# Substitutions in a minibinder against a probable nicotinate-nucleotide adenylyltransferase

The target was a probable nicotinate-nucleotide adenylyltransferase from Alphaproteobacteria.

Target sequence: MARPVPERSAAGPRPPVHSGLLRDAARWEGRTVGLYGGSFNPGHEGHLHVALEALKRLPVDAVWLMVSPGNPLKDDTDMAPFDARLESARELADRHPGLFASDVENRLGTRYTAETVRALRRFMPKTSFIWMMGADNMATFHLWRDWQDIAMTVPIAIFDRPQYSQHGLSGHLAQRFAANRVPARMIRADRAPAWAFLTIPRHPASATLIRQALGREWHSPAPLTGEQQET

Starting binder sequence: GAQELVDELLETLADFEKGKFKSFEEFKKRFKKLRKEAYKAIKEEKLLLEEEKEELRRYVRGARVVTRKYEKKLKKQ

The predicted pose of the binder on its target:
């Protein structure tokens, strides 16, 4: 049985927008959190796969499945209500102890990622954050409000998504911050600007089988020329 | 691209596990073709860092290890 993120009852005065976040902040002191923003409409195995890969390959202690508040002025009949999308994210998070569904943008009163990451740094200064997004979002990242400030505020981990990696890797984020690209294993939570691209196989069962079959050899450099000749 | 061919190789392995090939030899022929194409695509890849290309090569190498294990198992039957 999943426990919801604590929400205040309507019985007393509402606290300031930051009070709930401050109570949770001590839990996260000294930790590094991957921020995986999305609509979760609904959450699905693709979201879970990215989040689990982040736990394995990034220097994060946890991943927040950060449910977007949505645009209340936009009549989007394909968008489920926030509470349903948050519950969908909770169902995914319940499948691994390092995953947490988060309503933090609603708690902060922010709508744009730049505002969210600046607010998180201000109100949780003892917590480190890495922004996570798919390669499909990478190609249009330069259209996000204050997108350069996001990159200057938190490191960015980009996860390979079907068919669009070349557009992202040749796009404006990659060009503007070319000097700040690092391999995924070298990303540091306390160093921005920095970004890494993570190749993620789309077939996680096969990927797991392969990693298990290689065991300790998974980390060994492959002698590429020799293996090509042995076919 | 390199990422797509590596994904096709992994998909082919998954398809074999699901019994979608009529024989091991049919699977092996497709696997060998994709493996050669994947290595070529990784070598020609210009948008990935060398460490990212090495990760793709690890998947290709590991897929061959898994395939060889299946071949050995079938020869004992």
């Amino acid at each position: 049985m999943a426990r919801p993120v604590p929400e205040r009852s309507a019985a007393g005065p509402r606290p300031p927008v930051h009070s709930g976040l401050l109570r949770d902040a001590a839990r996260w002191e000294g930790r590094t959190v991957g921020l995986y923003g999305g609509s979760f409409n609904p959450g699905h195995e693709g979201h879970l796969h990215v989040a689990l890969e982040a736990l394995k390959r990034l220097p994060v202690d946890a991943v927040w499945l950060m449910v977007s508040p949505g645009n209340p002025l936009k009549d989007d009949t394909d968008m489920a209500p926030f509470d349903a999308r948050l519950e969908s994210a909770r169902e995914l998070a319940d499948r691994h102890p390092g995953l947490f569904a988060s309503d933090v943008e609603n708690r902060l009163g922010t709508r744009y990622t730049a505002e969210t990451v600046r607010a998180l740094r201000r109100f949780m200064p003892k917590t480190s954050f890495i922004w996570m997004m798919g390669a499909d979002n990478m190609a249009t990242f330069h259209l996000w409000r204050d997108w350069q400030d996001i990159a200057m505020t938190v490191p960015i981990a980009i996860f390979d998504r079907p068919q669009y990696s070349q557009h992202g890797l040749s796009g404006h984020l990659a060009q503007r911050f070319a000097a700040n690209r690092v391999p995924a294993r070298m990303i540091r939570a306390d160093r921005a600007p920095a970004w890494a691209f993570l190749t993620i196989p789309r077939h996680p069962a096969s990927a797991t089988l392969i990693r298990q079959a290689l065991g300790r050899e998974w980390h060994s450099p492959a002698p590429l020329t020799g293996e090509q000749q042995e076919t | 691209g390199a990422q797509e061919l590596v994904d096709e190789l992994l998909e082919t392995l998954a398809d074999f596990e699901k019994g979608k090939f009529k024989s091991f030899e049919e699977f092996k022929k497709r696997f060998k073709k994709l493996r050669k194409e994947a290595y070529k695509a990784i070598k020609e890849e210009k948008l990935l860092l060398e460490e990212e290309k090495e990760e793709l090569r690890r998947y290709v190498r590991g897929a061959r290890v898994v395939t060889r294990k299946y071949e050995k198992k079938l020869k004992k039957q």

All structures and outcomes below were computational predictions, and none was tested by experiment.

Trial 1. R64Y, in the binder's third helix, was predicted to be harmless. Arginine had formed a salt bridge with target E230, and tyrosine lay against that residue instead. Elsewhere, binder Q3 and E4 gained contacts while binder R35 lost a hydrogen bond. The charge pair seemed dispensable, and the starting design remained the parent sequence.

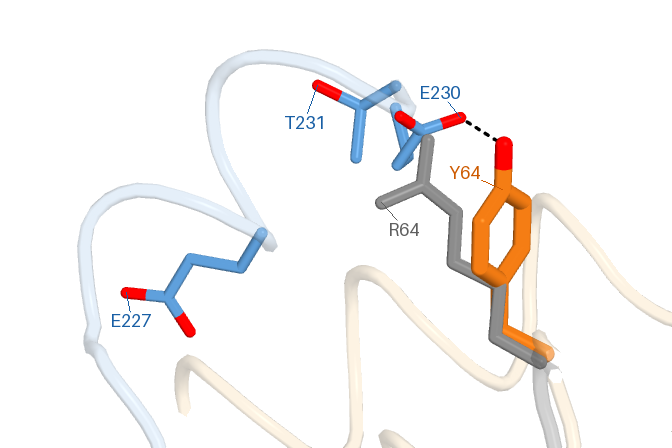
R64Y beside target E227, E230 and T231, with the old side chain in gray, the new one in orange and target residues in blue. The close-ups each come from a single predicted structure, whose polar contacts are dashed; some don't hold up in repeat predictions, and the text doesn't count them.

Trial 2. L49I, in the loop before the third helix, had a neutral predicted effect and was not kept. Isoleucine rested against target R181 and P183 just as leucine had, suggesting that either branching pattern suited this surface.

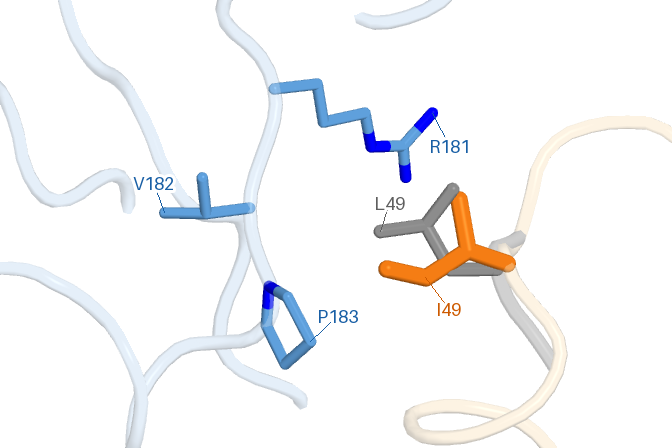
L49I with target R181, V182 and P183.

Trial 3. Together, R61F and G62L in the third helix were predicted to be very harmful. Binder R61 had hydrogen-bonded to the target backbone at E217 and S220, while G62 grazed target I210 and L214. The variant could not be placed reliably. Phenylalanine's inability to make those bonds, or crowding by leucine, could have been responsible, but the two were not tested separately.

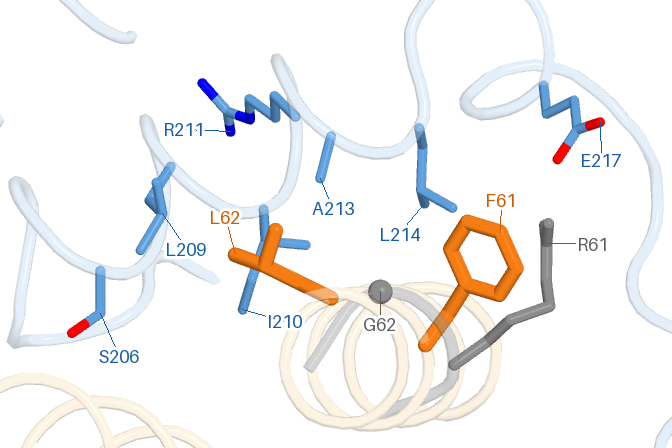
R61F and G62L laid onto the earlier design's pose, near target I210, L214 and E217.

Trial 4. The first-helix substitution L10Y was predicted to be harmful. Leucine had nestled among target P201, H203, S206 and I210. With no dependable arrangement for the variant, it could only be inferred that tyrosine was too bulky or polar for that space.

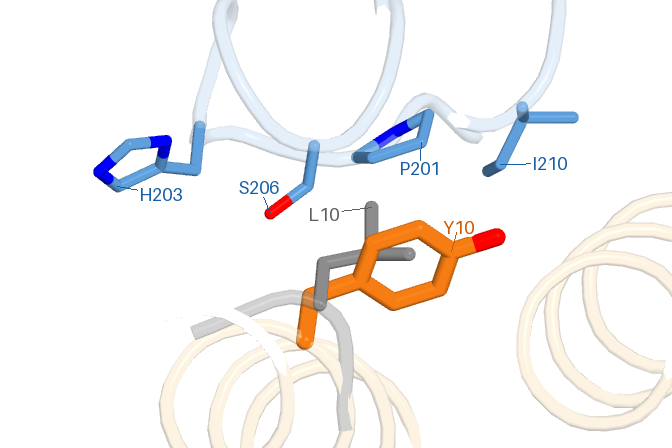
L10Y among target P201, H203, S206 and I210.

Trial 5. Back in the loop, L49W came out as harmful in the prediction. The binder's position became uncertain, leaving no new contacts to interpret. The large indole ring may have fitted target R181 and P183 less well than leucine or isoleucine.

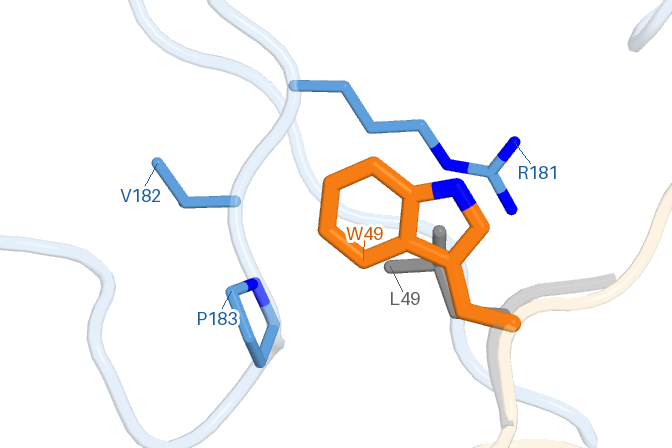
L49W beside target R181, V182 and P183.

Trial 6. At the neighboring loop position, L48Y was predicted to be harmful. Leucine had made a hydrophobic contact with target F197. An aromatic ring could in principle have done likewise, but the modelled complex was too uncertain to explain the result.

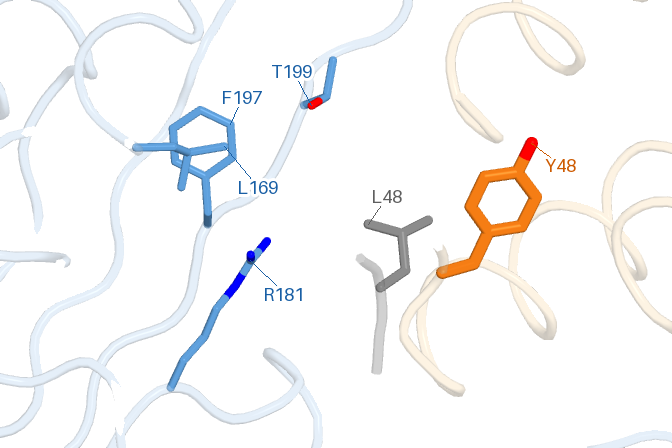
L48Y with target L169, R181, F197 and T199.

Trial 7. The loop substitution L49A was predicted to be very harmful. No reliable placement emerged, but alanine's methyl group probably could not cover target R181 and P183 as leucine had. Taken with the isoleucine and tryptophan results, this pointed to a preference for a medium-sized aliphatic side chain.

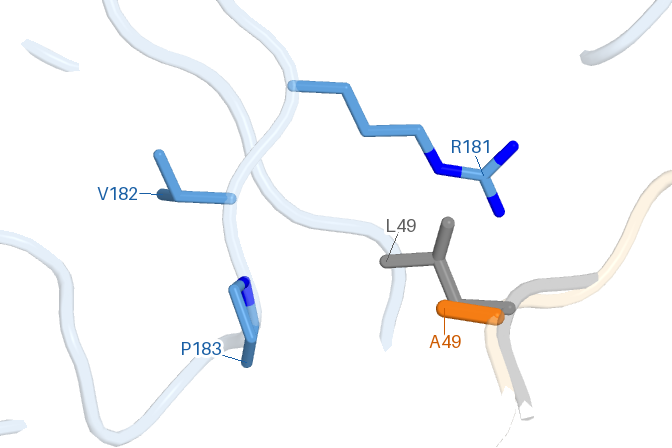
L49A near target R181, V182 and P183.

Trial 8. K32T and K40G, both in the second helix, were predicted to be harmless as a pair. Neither lysine had consistently touched the target, which probably explained the tolerance. Threonine only brushed target E230, glycine made no lasting contact, and binder K36 gained a salt bridge to E230. The parent sequence was still the starting design.

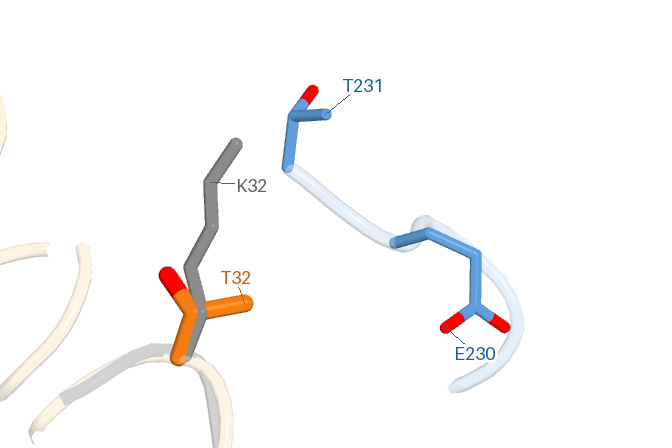
K32T near target E230 and T231.

Trial 9. Q3F, early in the first helix, was predicted to be helpful. Glutamine had only skimmed the target, whereas phenylalanine settled against target D160, R161, P162, T199, I200 and P201. The broad nonpolar ring probably buried surface that the flexible, polar glutamine had left exposed, including the faces of the prolines. Although binder R35 lost a hydrogen bond, Q3F entered the parent sequence.

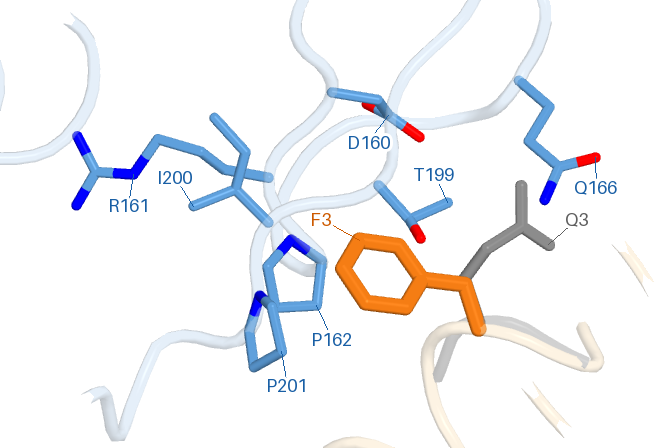
Q3F among target D160, R161, P162, T199, I200 and P201.

Trial 10. V65I, in the third helix, made no appreciable difference to the prediction and was set aside. Both side chains made only glancing contact with target A213 and L214, so the extra carbon apparently found little to bury.

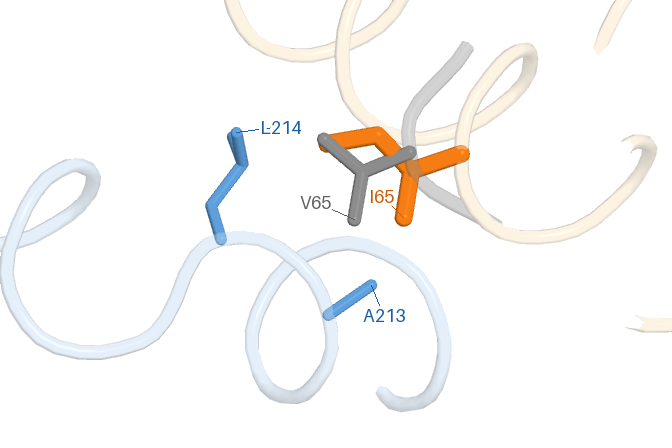
V65I beside target A213 and L214.

Trial 11. In the first helix, L10I was predicted to be helpful and was carried forward. Isoleucine kept leucine's contacts with target P201, S206 and I210, although the backbone hydrogen bond from this position to S206 disappeared. Binder E55 also came to rest against target W218. These contacts did not clearly explain the gain; isoleucine's shape may simply have suited a site that had not accommodated tyrosine.

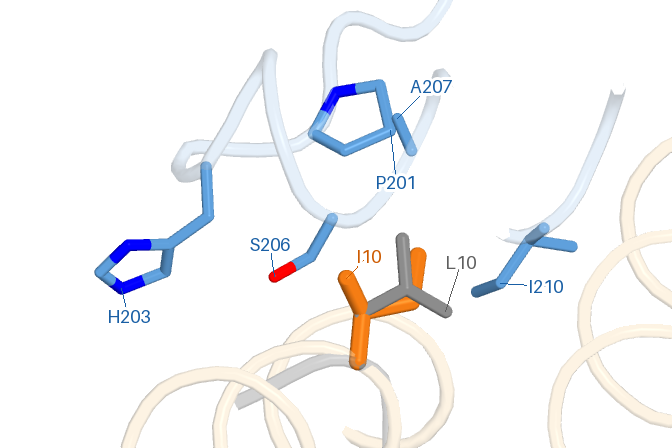
L10I with target P201, H203, S206, A207 and I210.

Trial 12. V65I was tried again on the updated parent sequence and was predicted to be harmless. Valine now sat against target A213, and isoleucine did the same. A new hydrogen bond from binder E54 to the backbone of target A222 brought no evident benefit, so valine stayed.

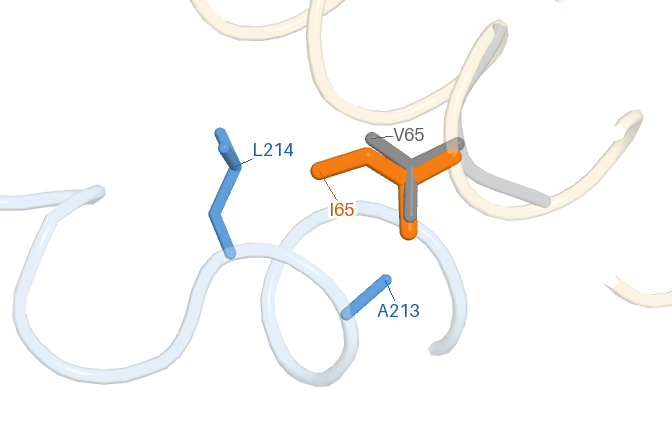
V65I near target A213 and L214.

Trial 13. Combining E11K in the first helix with L48Y in the loop was predicted to be helpful, and both joined the parent sequence. Lysine gave up glutamate's salt bridge to target R202 but stayed against target H203. Tyrosine kept the contact with target F197 and also reached L169 and T199, plausibly covering more of a largely hydrophobic patch. Neither substitution could take the credit alone: L48Y had been unfavorable in trial 6, before binder positions 3, 10 and 11 changed, so its effect may have depended on that background.

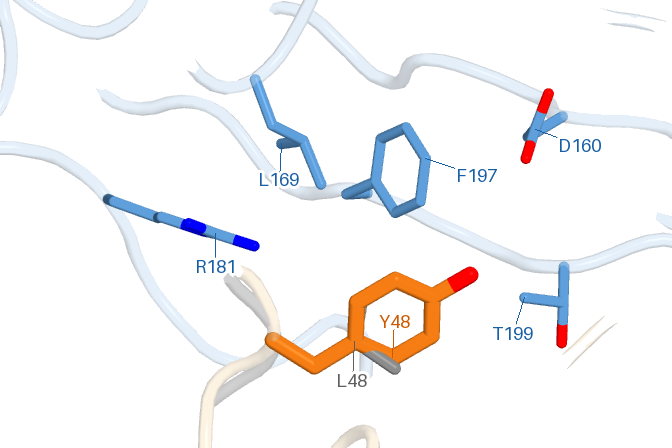
L48Y among target D160, L169, R181, F197 and T199.

Trial 14. K11T in the first helix and L49Y in the loop were jointly predicted to be harmful and were dropped. Threonine added hydrogen bonds to target R202 and H203, while tyrosine lay along target R181, V182 and P183 and bonded to the R181 backbone. Among other shifts, binder A14 lost its backbone hydrogen bond to target S206, and binder Y59 lost contact with target I210. The local gains may have come at the expense of the fit elsewhere.

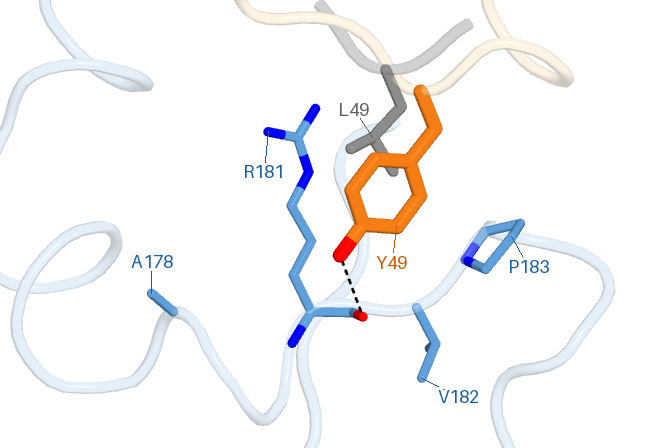
L49Y beside target A178, R181, V182 and P183.

Trial 15. F3R, in the first helix, was predicted to be very harmful. Arginine formed a salt bridge with target D160 and a hydrogen bond to the backbone of target I200, but of the ring's packing partners it retained only D160 and P162. Binder A14 and R58 also lost hydrogen bonds. As with the original glutamine, a polar side chain seemed a poor match for this patch, even with a complementary charge nearby.

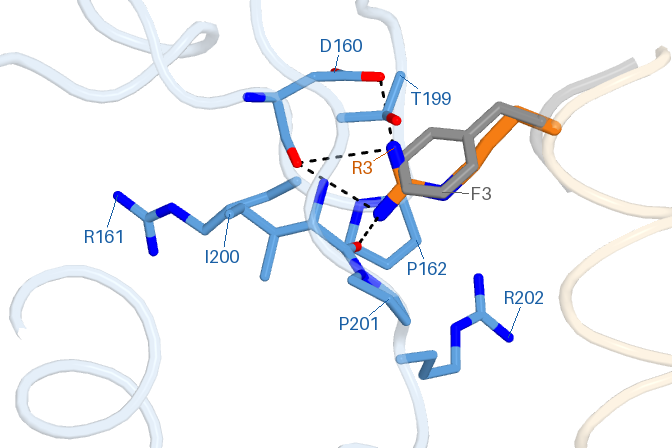
F3R with target D160, R161, P162, T199, I200 and P201.

Trial 16. For R61L with K69L, both in the third helix, the predicted effect was very harmful. In this parent sequence, R61 only brushed target L214 and E217, and K69 grazed target A213. Binder L61 pressed against target L214 and Q228, while L69 had no stable partner. Despite some gains elsewhere, binder A14 and Y59 again lost their links to target S206 and I210. The local contacts did not explain so large a decline, and neither substitution was isolated.

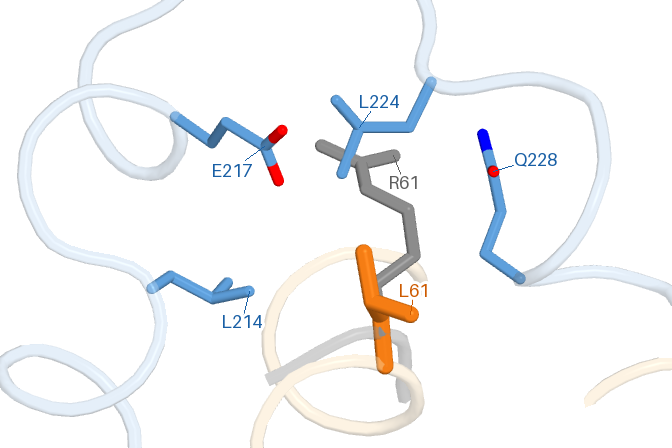
R61L near target L214, E217, L224 and Q228.

Trial 17. Y59F, in the third helix, was predicted to be harmless and was not adopted. Removing the hydroxyl replaced a hydrogen bond to target R211 with a packing contact, while the ring stayed against target P201, A207, I210 and W218. Binder Y48 also gained a hydrogen bond to target D160. The ring at position 59 thus appeared sufficient without its hydroxyl.

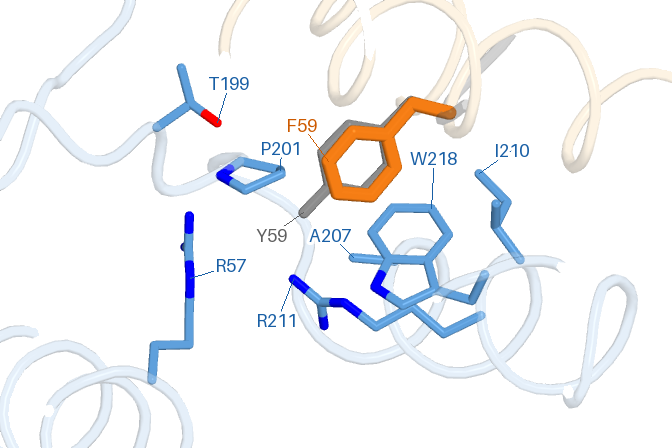
Y59F among target P201, A207, I210, R211 and W218.

The best design was the one from trial 13, carrying Q3F, L10I, E11K and L48Y. It was predicted to be far better than the starting design, and its interface was modelled with confidence.

Final binder sequence: GAFELVDELIKTLADFEKGKFKSFEEFKKRFKKLRKEAYKAIKEEKLYLEEEKEELRRYVRGARVVTRKYEKKLKKQ

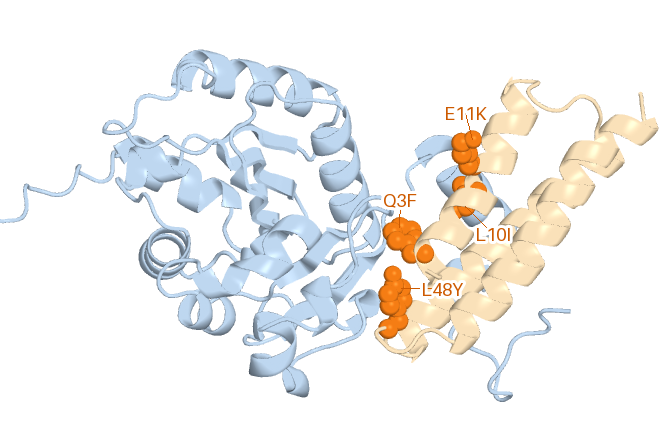
The whole final complex, with the target in pale blue, the binder in pale orange and the side chains that differ from the start as orange spheres.

Against this target, the predictions favored well-fitted nonpolar side chains. In the binder's first helix, that meant phenylalanine at position 3, spanning target D160 to P162 and T199 to P201, and isoleucine at position 10, against target P201, S206 and I210. In the loop, they favored leucine or isoleucine at position 49, beside target R181 and P183. Tyrosine at position 48, on target L169 and F197, was favored only in the company of binder F3, I10 and K11. Position 59 accepted either tyrosine or phenylalanine against target I210 and W218.

Around these contacts, binder D7, E51, E52 and E55 formed modelled salt bridges with target R202, R185, R181 and R57, respectively. Acidic side chains therefore looked well suited there, although no trial varied them.

The predictions argued against arginine at binder position 3, tyrosine at position 10, and alanine or tryptophan at position 49. They also disfavored K11T with L49Y, and both pairs that replaced binder R61, although the responsible member of each pair remained unknown. New hydrogen bonds or salt bridges did not make up for lost packing in these predictions.